# An antibody Fv against a Nitrosomonas phage tail assembly chaperone

The starting design was an antibody Fv modelled against a phage tail assembly chaperone from Nitrosomonas, its light chain lying across a helical face and its heavy CDR3 reaching toward the target's C-terminal end.

Target sequence, possibly a single domain: MFKIEQQKTVIWPVPVSIPRDGGRITRSTFDAEFELLPQNEFTAIYQQDGGNDEDLLRRVLVGWQGVADPDGDPFDYSEERRELLIGIPYVRTALVSAYLDCSFGKAAARKN

Starting design: VH: QVQLQQWGAGLLKPSETLSLTCGVYGEFNGDYLYSWVRQPPGKRLEWIGEIDYSGSTNYHPSLKSRVTISLDMSKNQFSLNLTSVTAADTAVYFCAREAVTPWEKDIPWGQGTLVTVSS VL: DIQMTQSPSFVSASVGDRVTITCRASQGIEVFLAWYQQKPGKAPKLVIYAAVARGSGVPSRFSGSGSGTEFTLTISSLQPEDFATYYCQHRGSPWSFGQGTKLEIK

A model of the two together, with the target as the first chain:
């Protein structure tokens, strides 16, 4: 039996490409909890004046697991800590890409 | 950041083979598709085809019988061959690298190569 | 193949004007649409991806809207550097480009 879920969140992997000295890239993954928006709500976020990726993430990023601060201590989700994470350009890029994959499908569905 | 540079002969006679190469200065791996696009003078962009990192290709049906796109993984390069050219193949040819997940904020393109097929 | 149809083909406008360009897909493409800016002699530059999201370094005066089959690009206050040709593109395989909209100074 199919049921329409009113509040839908998913745990989704976020692969991050971390810039290092000398132009090297390190890859690491954490899990994000995303609230999936209907297509019209997704587009409406960007249509407000000045709407951007951070506005998207403030709406849809509602949790995470596997994030540590520079000292290696757990960096547990909070709205204040969300602001810090999404302020880091390479993290913000990874989060937006992961959300779009989760919500609209991966390029593998386009290709295969 | 990521740069694509392309090269190849820009003047051809009818029936010759167009051969262009695109060098990728940045990531060159299975996260991307490698594409060729052309633009006849004053006209729209026209997709030619693409190749993924495994070597699998997809070509525009109108060009499929004449087009070959290939990779050289050792040199971070991909190339275009278009056989049996005519004046209709005169265009600026561009290479591009697209992420397989189409959510990139920037798509690197080559600088373009004008290819003229003399009559 | 999905066909992309742009309108208008040509816009004459002044600095400071608001301009809207539309793109229609022959089939539903959800949000798999991009907008490009191209200046003469240059490669196209990504302006909008996912129908609504701005590309890298793109000013906030550029906005995209739409989903499914009908899409718009809006420039809220034209600047001198915005005069160019704009293309919509379905981000499918194959890529499908619109015919372009040339935006010229009045």
């Amino acid at each position: 039996m199919f049921k329409i879920e009113q509040q839908k969140t998913v745990i989704w992997p976020v692969p991050v490409s971390i810039p290092r000295d000398g132009g090297r890239i390190t890859r690491s993954t954490f899990d994000a909890e995303f609230e999936l928006l209907p297509q019209n709500e997704f587009t409406a976020i960007y249509q407000q004046d000045g709407g951007n990726d951070e506005d998207l993430l403030r709406r849809v990023l509602v949790g995470w697991q596997g994030v540590a601060d520079p000292d290696g201590d757990p960096f547990d989700y909070s709205e204040e800590r969300r602001e810090l994470l999404i302020g880091i350009p390479y993290v913000r890029t990874a989060l937006v890409s992961a959300y779009l994959d989760c919500s609209f499908g991966k390029a593998a569905a386009r290709k295969n | 950041q990521v740069q694509l540079q392309q090269w190849g002969a820009g003047l051809l006679k009818p029936s010759e083979t167009l051969s262009l190469t695109c060098g990728v200065y940045g990531e060159f791996n299975g996260d991307y598709l490698y594409s060729w696009v052309r633009q006849p003078p004053g006209k729209r962009l026209e997709w030619i085809g693409e190749i993924d990192y495994s070597g699998s290709t997809n070509y525009h049906p109108s060009l499929k019988s004449r087009v070959t796109i290939s990779l050289d993984m050792s040199k971070n390069q991909f190339s275009l061959n278009l056989t049996s050219v005519t004046a209709a193949d005169t265009a600026v040819y561009f290479c591009a690298r697209e992420a397989v997940t189409p959510w990139e904020k920037d798509i690197p393109w080559g600088q373009g190569t004008l290819v003229t097929v003399s009559s | 193949d999905i066909q992309m149809t742009q309108s208008p083909s040509f816009v004459s406008a002044s600095v400071g004007d608001r301009v809207t360009i539309t793109c229609r897909a022959s089939q539903g493409i959800e949000v798999f649409l991009a907008w490009y800016q191209q200046k003469p002699g240059k490669a196209p530059k990504l302006v909008i991806y996912a129908a609504v999201a701005r590309g890298s370094g793109v000013p906030s005066r550029f906005s995209g809207s739409g989903s499914g089959t009908e899409f718009t690009l809006t420039i809220s206050s034209l600047q001198p550097e915005d005069f160019a040709t704009y293309y919509c593109q379905h981000r499918g395989s194959p890529w499908s480009f619109g015919q372009g909209t040339k935006l010229e100074i009045k």

Numbering is sequential along each chain. Antibody residues are marked heavy or light, and unmarked residues belong to the target. Light Val31, Val52 and Ala53 covered a patch formed by Gln39, Phe42, Thr43, Tyr46 and Phe104, while heavy Trp103 rested on Leu100 and Phe104. Heavy Glu27 and Asp31 formed salt bridges with Arg27, and heavy Glu98 with Arg110.

Every structure and every effect on binding described here was computed, not measured. Each trial was compared with the template, the best design up to that point.

Trial 1. Heavy K105S and light R91I replaced two basic residues. Heavy Lys105 had paired with Asp53 but lay near the like charge of Arg92, and light Arg91 had made a backbone hydrogen bond to Arg110. The variant scored above the starting design and became the template. Heavy Ser105 only grazed Thr93 and light Ile91 had no steady contact, but light Tyr49 and Ala50 settled onto Leu100. Relief of charge repulsion may have helped, although neither substitution was tried alone.

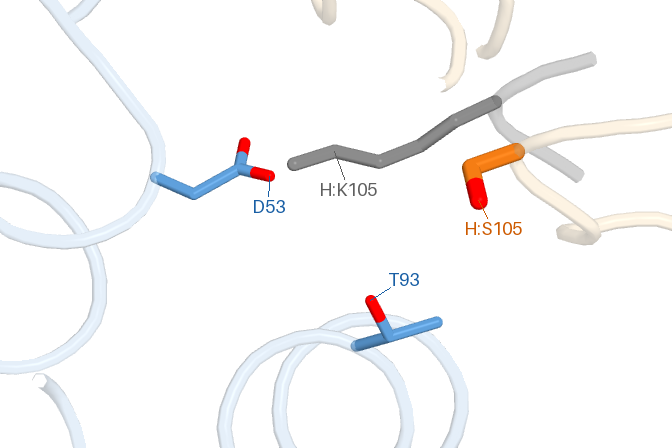
Heavy K105S with target Asp53 and Thr93; in the close-ups, old side chains are gray, new ones orange and target residues blue. Only one of the repeated predictions is pictured each time, with dashes for its possible hydrogen bonds; the text follows the consensus of the predictions, so the two can differ.

Trial 2. Heavy L33V was combined with light F32K/A50G. Heavy Leu33 had brushed Arg110, while light Phe32 and Ala50 had rested on Phe104 and Leu100, respectively. The variant scored far below the template and could not be placed reliably on the target. Trading nonpolar contacts for a charge and a gap was plausibly costly, but the heavy-chain change may also have contributed.

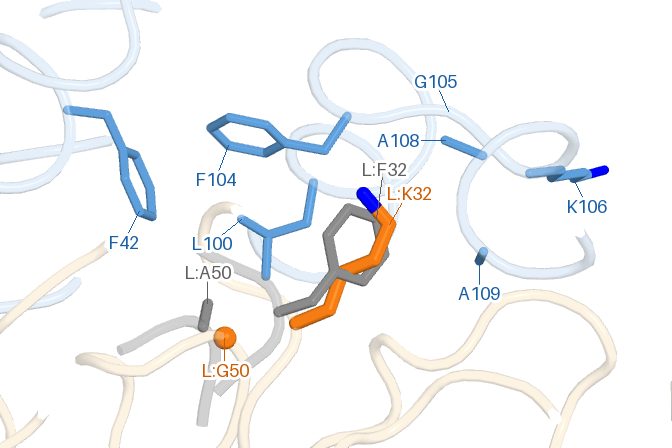
Light F32K/A50G with target Leu100, Phe104 and neighbouring residues.

Trial 3. Heavy A99Y and light A53L enlarged two alanines, the first at the edge of Arg110 and the second against Tyr46. The result scored level with the template, which was kept. Both larger side chains merely reproduced the old contacts, and light Tyr49 lost its hold on Leu100.

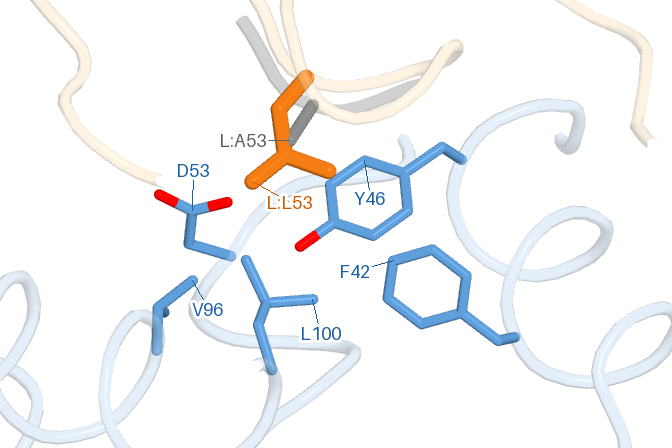
Light A53L with target Phe42, Tyr46 and Leu100.

Trial 4. Light V31K/S93G altered a valine nestled among Gln39, Phe42 and Phe104 and a serine that skimmed Ala109 and Asn112. This pair scored far below the template, and no dependable binding arrangement emerged. A charge between two phenylalanines was the likelier cause, though glycine could also have loosened light CDR3.

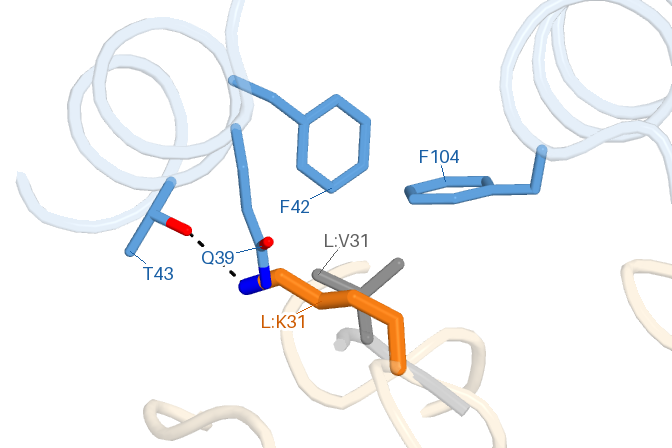
Light V31K with target Gln39, Phe42 and Phe104.

Trial 5. Heavy T101N/S105H accompanied light E30I. In that order, the old residues had packed against Lys106, grazed Thr93 and grazed Gln39. The variant scored about even with the template and was set aside. Heavy Asn101 hydrogen-bonded to Ser97, light Ile30 reached Phe104 and heavy Glu50 paired with Arg110, while heavy His105 found no steady partner. Losses elsewhere, including heavy Trp103 on Phe104 and light Val31 on Phe42, may have cancelled these gains.

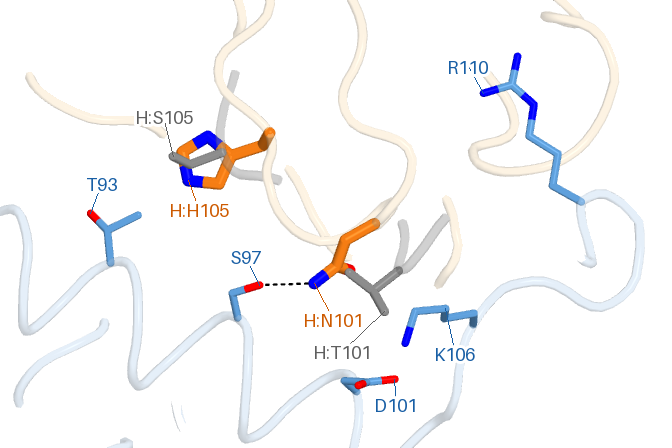
Heavy T101N/S105H with target Thr93, Ser97 and Lys106.

Trial 6. Light A53L was made alone, at the alanine facing Tyr46. It scored on a par with the template and was not adopted. The leucine spanned Phe42 and Tyr46, but light Tyr49 and Ala50 came away from Leu100, suggesting that one nonpolar contact had been exchanged for another.

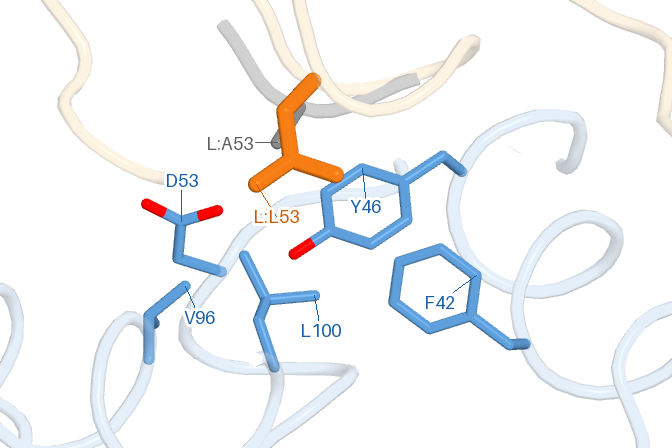
Light A53L with target Phe42, Tyr46 and Leu100.

Trial 7. Light F32Y added a hydroxyl to the ring that lay against Phe104. This single substitution scored far below the template and left the complex poorly defined. The site probably offered neither room nor a hydrogen-bond partner for the added group. A preference for a wholly nonpolar ring would also fit the lysine result in trial 2.

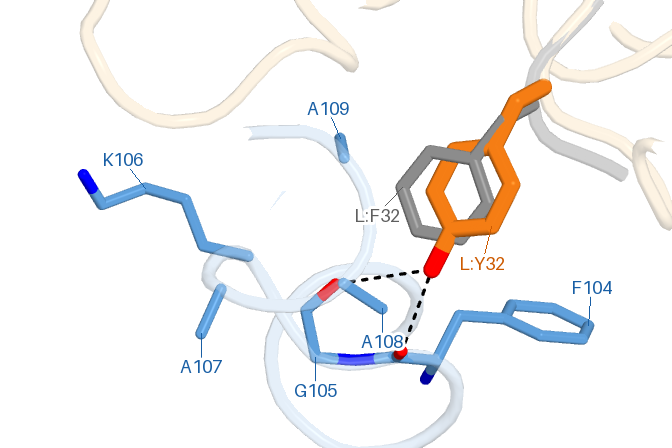
Light F32Y with target Phe104 through Ala109.

Trial 8. Light A53G removed the methyl group that touched Tyr46. The variant scored below the template, with no reliable placement. Glycine presumably gave up a small nonpolar contact, which leucine had preserved, and may have made the loop more flexible.

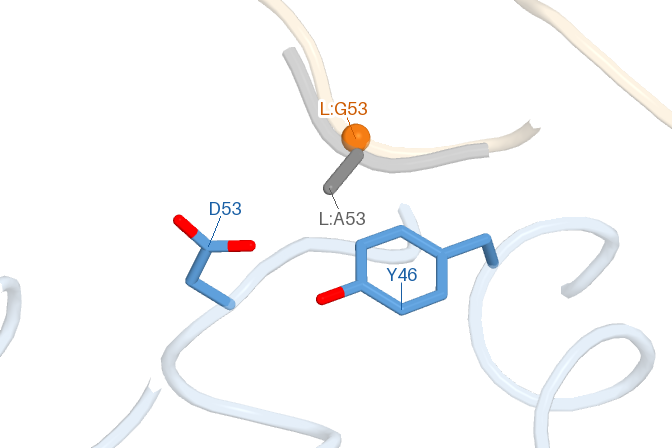
Light A53G with target Tyr46 and Asp53.

Trial 9. Heavy T101S was joined by light V31I/A53L. The threonine had contacted Lys106, the valine Gln39, Phe42 and Phe104, and the alanine Tyr46. The combination scored much the same as the template, which stayed. Light Ile31 kept all the valine's partners, consistent with a site suited to branched aliphatic groups. Heavy Ser101 and Trp103 hydrogen-bonded to Asp101, and light Leu53 added Phe42, but light Tyr49 and Ala50 again left Leu100.

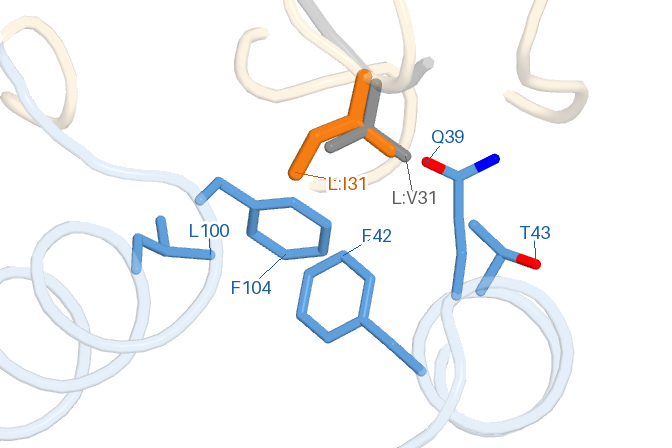
Light V31I with target Gln39, Phe42 and Phe104.

Trial 10. Light A53Y put an aromatic ring in place of the alanine beside Tyr46. It scored far below the template, and the model gave no trustworthy complex. Since alanine and leucine both fitted, tyrosine was probably too large or too rigid for the space.

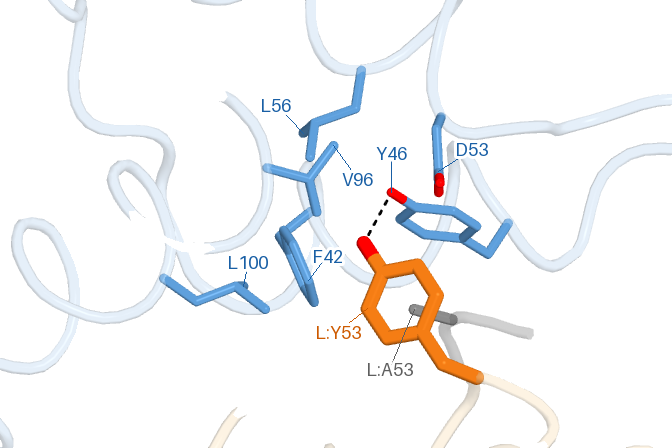
Light A53Y with target Phe42, Tyr46 and surrounding residues.

Trial 11. Heavy L33G and light A53L changed a leucine that barely reached Arg110 and the alanine on Tyr46. The pair scored far below the template, with its position on the target uncertain. Because light A53L alone had been neutral, the glycine was the probable cause. The faint target contact of heavy Leu33 did not explain so large an effect; it may have supported the antibody's own loops.

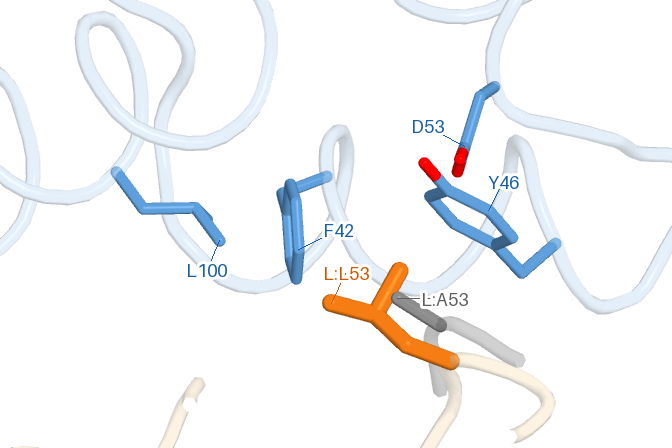
Light A53L with target Phe42, Tyr46 and Leu100.

Trial 12. Heavy A99T/P102G was combined with light A53L. Heavy Ala99 had brushed Arg110, heavy Pro102 had pressed on Lys106, and light Ala53 had faced Tyr46. The variant scored above the template and replaced it. Heavy Thr99 and Gly102 touched the target only lightly, near Ala108, and light Leu53 covered Phe42 and Tyr46. Heavy Thr101 gained a main-chain hydrogen bond with Ala107, and the backbone of heavy Trp103 bonded to Ser97, although its ring left Phe104. Light Phe32 also reached Ala107. Exchanging proline for glycine may have let heavy CDR3 adjust, but the contributions were not separated.

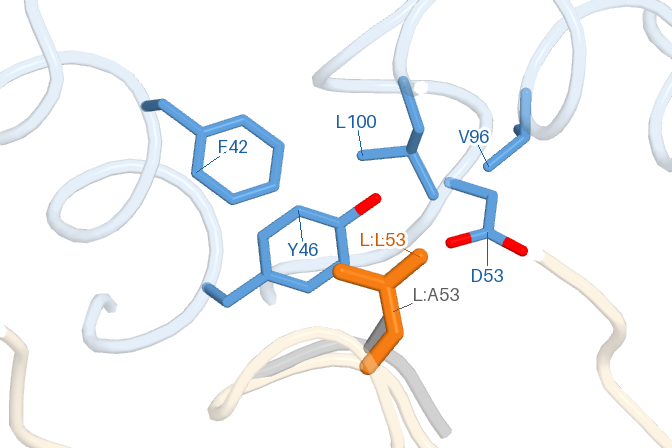
Light A53L with target Phe42, Tyr46, Val96 and Leu100.

Trial 13. Heavy Y59F was paired with light V31D/I91V. Heavy Tyr59 had no steady target contact, light Val31 still sat among Gln39, Phe42 and Phe104, and light Ile91 now rested on Ala107. The variant scored far below the template and yielded no credible complex. As with lysine in trial 4, burying a charge at light position 31 was the leading suspect, though neither charge was tested alone.

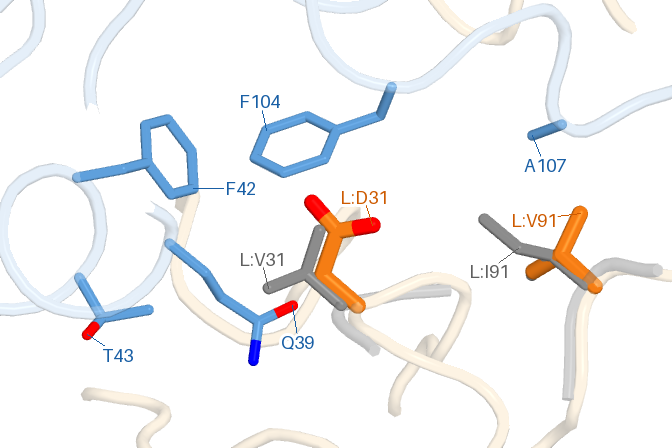
Light V31D/I91V laid onto the template's pose, with target Gln39, Phe42, Phe104 and Ala107.

Trial 14. Heavy L33I and light A50L replaced a leucine grazing Ala108 and an alanine lying on Leu100. Together they scored below the template. Heavy Ile33 packed against Arg110 and light Leu50 against Leu100, but the antibody shifted. Heavy Asp31 lost its salt bridge to Arg27, and the hydrogen bonds gained in trial 12 disappeared. Extra bulk at light position 50 or altered branching at heavy position 33 could have caused the displacement.

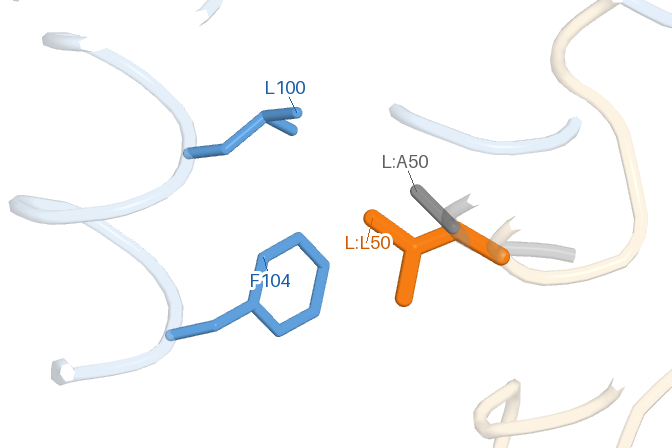
Light A50L with target Leu100 and Phe104.

Trial 15. Heavy L33Y came with light Y49V. The old leucine had skimmed Ala108, and the old tyrosine Val96 and Leu100. This variant scored below the template. Heavy Tyr33 lay against Arg110, whereas light Val49 had no steady contact. Uncovering the nonpolar surface around Leu100 or disturbing the packing at heavy position 33 could each account for the decline.

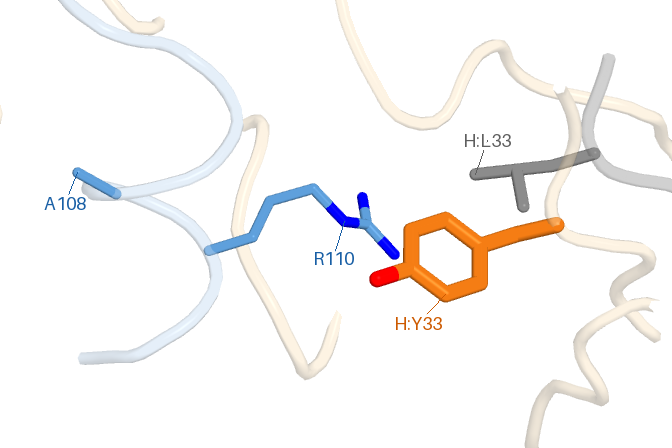
Heavy L33Y with target Ala108 and Arg110.

Trial 16. Heavy E98T replaced a glutamate that had originally paired with Arg110 but by now only brushed Ala108. It scored above the template and was carried forward. The threonine made no steady target contact, yet light His90 gained a hydrogen bond to Arg110, and light Ser96 and the backbone of light Pro94 bonded to Asn112. The benefit appeared indirect: removing the acid may have let the target's tail settle against light CDR3.

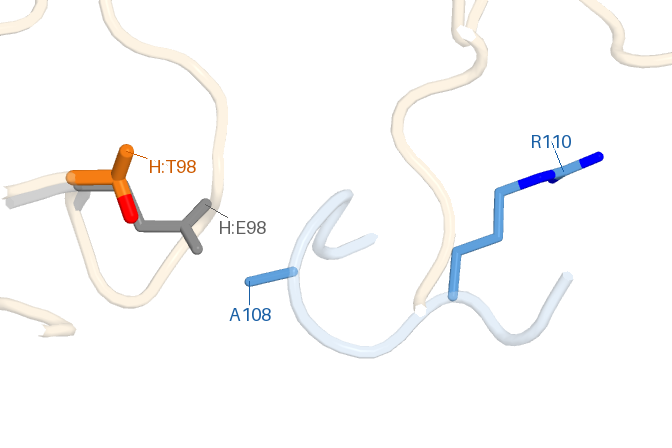
Heavy E98T with target Ala108 and Arg110.

Trial 17. Heavy S105N enlarged the serine at the edge of Thr93. The variant scored above the template and took its place. Asparagine touched Thr93 just as faintly, and the only new contact was light His90 packing against Arg110. The contacts offered little explanation for the gain.

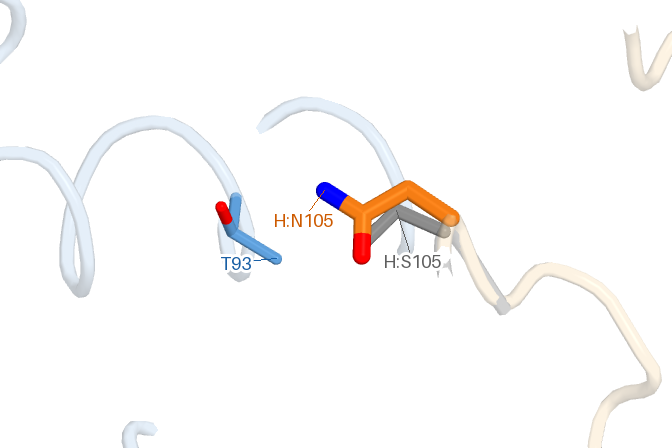
Heavy S105N with target Thr93.

Trial 18. Light E30S changed a glutamate that by this stage formed a salt bridge with Arg110. It scored far below the template, which was retained. The serine only grazed Gln39 and Phe104. Heavy Thr101 lost a main-chain bond to Ala108, heavy Trp103 left Ala107, and light Ile2 lost its backbone bond to Asn112. The salt bridge had probably come to anchor the tail, which would explain why isoleucine was tolerated in trial 5, before that pairing existed.

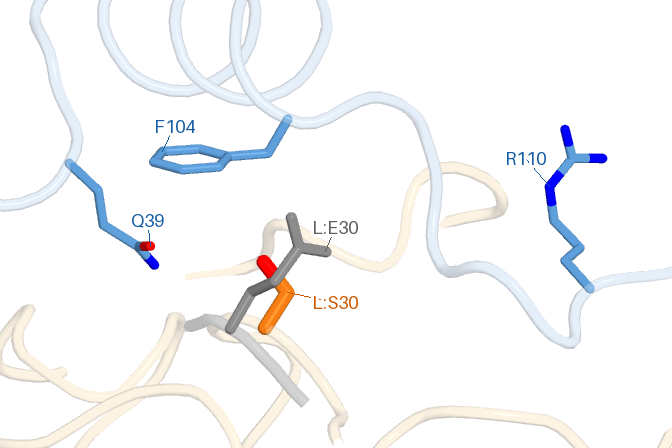
Light E30S with target Gln39, Phe104 and Arg110.

The best design was the one from trial 17, carrying heavy E98T/A99T/P102G/K105N and light A53L/R91I. It scored far above the starting design, and its interface was predicted with confidence.

Final design: VH: QVQLQQWGAGLLKPSETLSLTCGVYGEFNGDYLYSWVRQPPGKRLEWIGEIDYSGSTNYHPSLKSRVTISLDMSKNQFSLNLTSVTAADTAVYFCARTTVTGWENDIPWGQGTLVTVSS VL: DIQMTQSPSFVSASVGDRVTITCRASQGIEVFLAWYQQKPGKAPKLVIYAAVLRGSGVPSRFSGSGSGTEFTLTISSLQPEDFATYYCQHIGSPWSFGQGTKLEIK

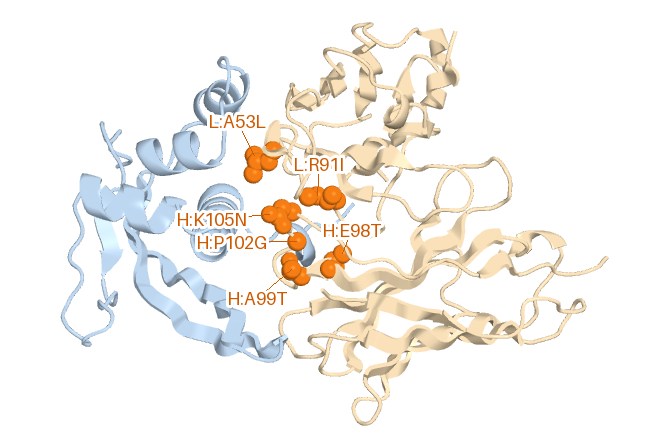
The whole final complex, with the target pale blue, the antibody pale orange and side chains that differ from the start as orange spheres.

The predictions favored a closely fitted nonpolar cover for Phe42, Tyr46, Leu100 and Phe104. That meant valine or isoleucine at light 31, phenylalanine at light 32, and alanine or leucine at light 53, with light Tyr49, Ala50 and Val52 and heavy Trp103 completing the surface. The tail from Ala107 to Asn112 was best held by hydrogen bonds from both CDR3 loops, largely through the main chain, and by an acid at light 30 facing Arg110. Heavy Asp31 supplied a second salt bridge, to Arg27. Neutral polar residues were favored at heavy 98 and 105, despite making little direct contact.

The predictions disfavored tyrosine at light 32, glycine or tyrosine at light 53, and loss of the light Glu30 salt bridge once it had formed. On the less direct evidence of combined substitutions, they also argued against a charge at light 31 or 32 and against replacing heavy Leu33 or light Ala50.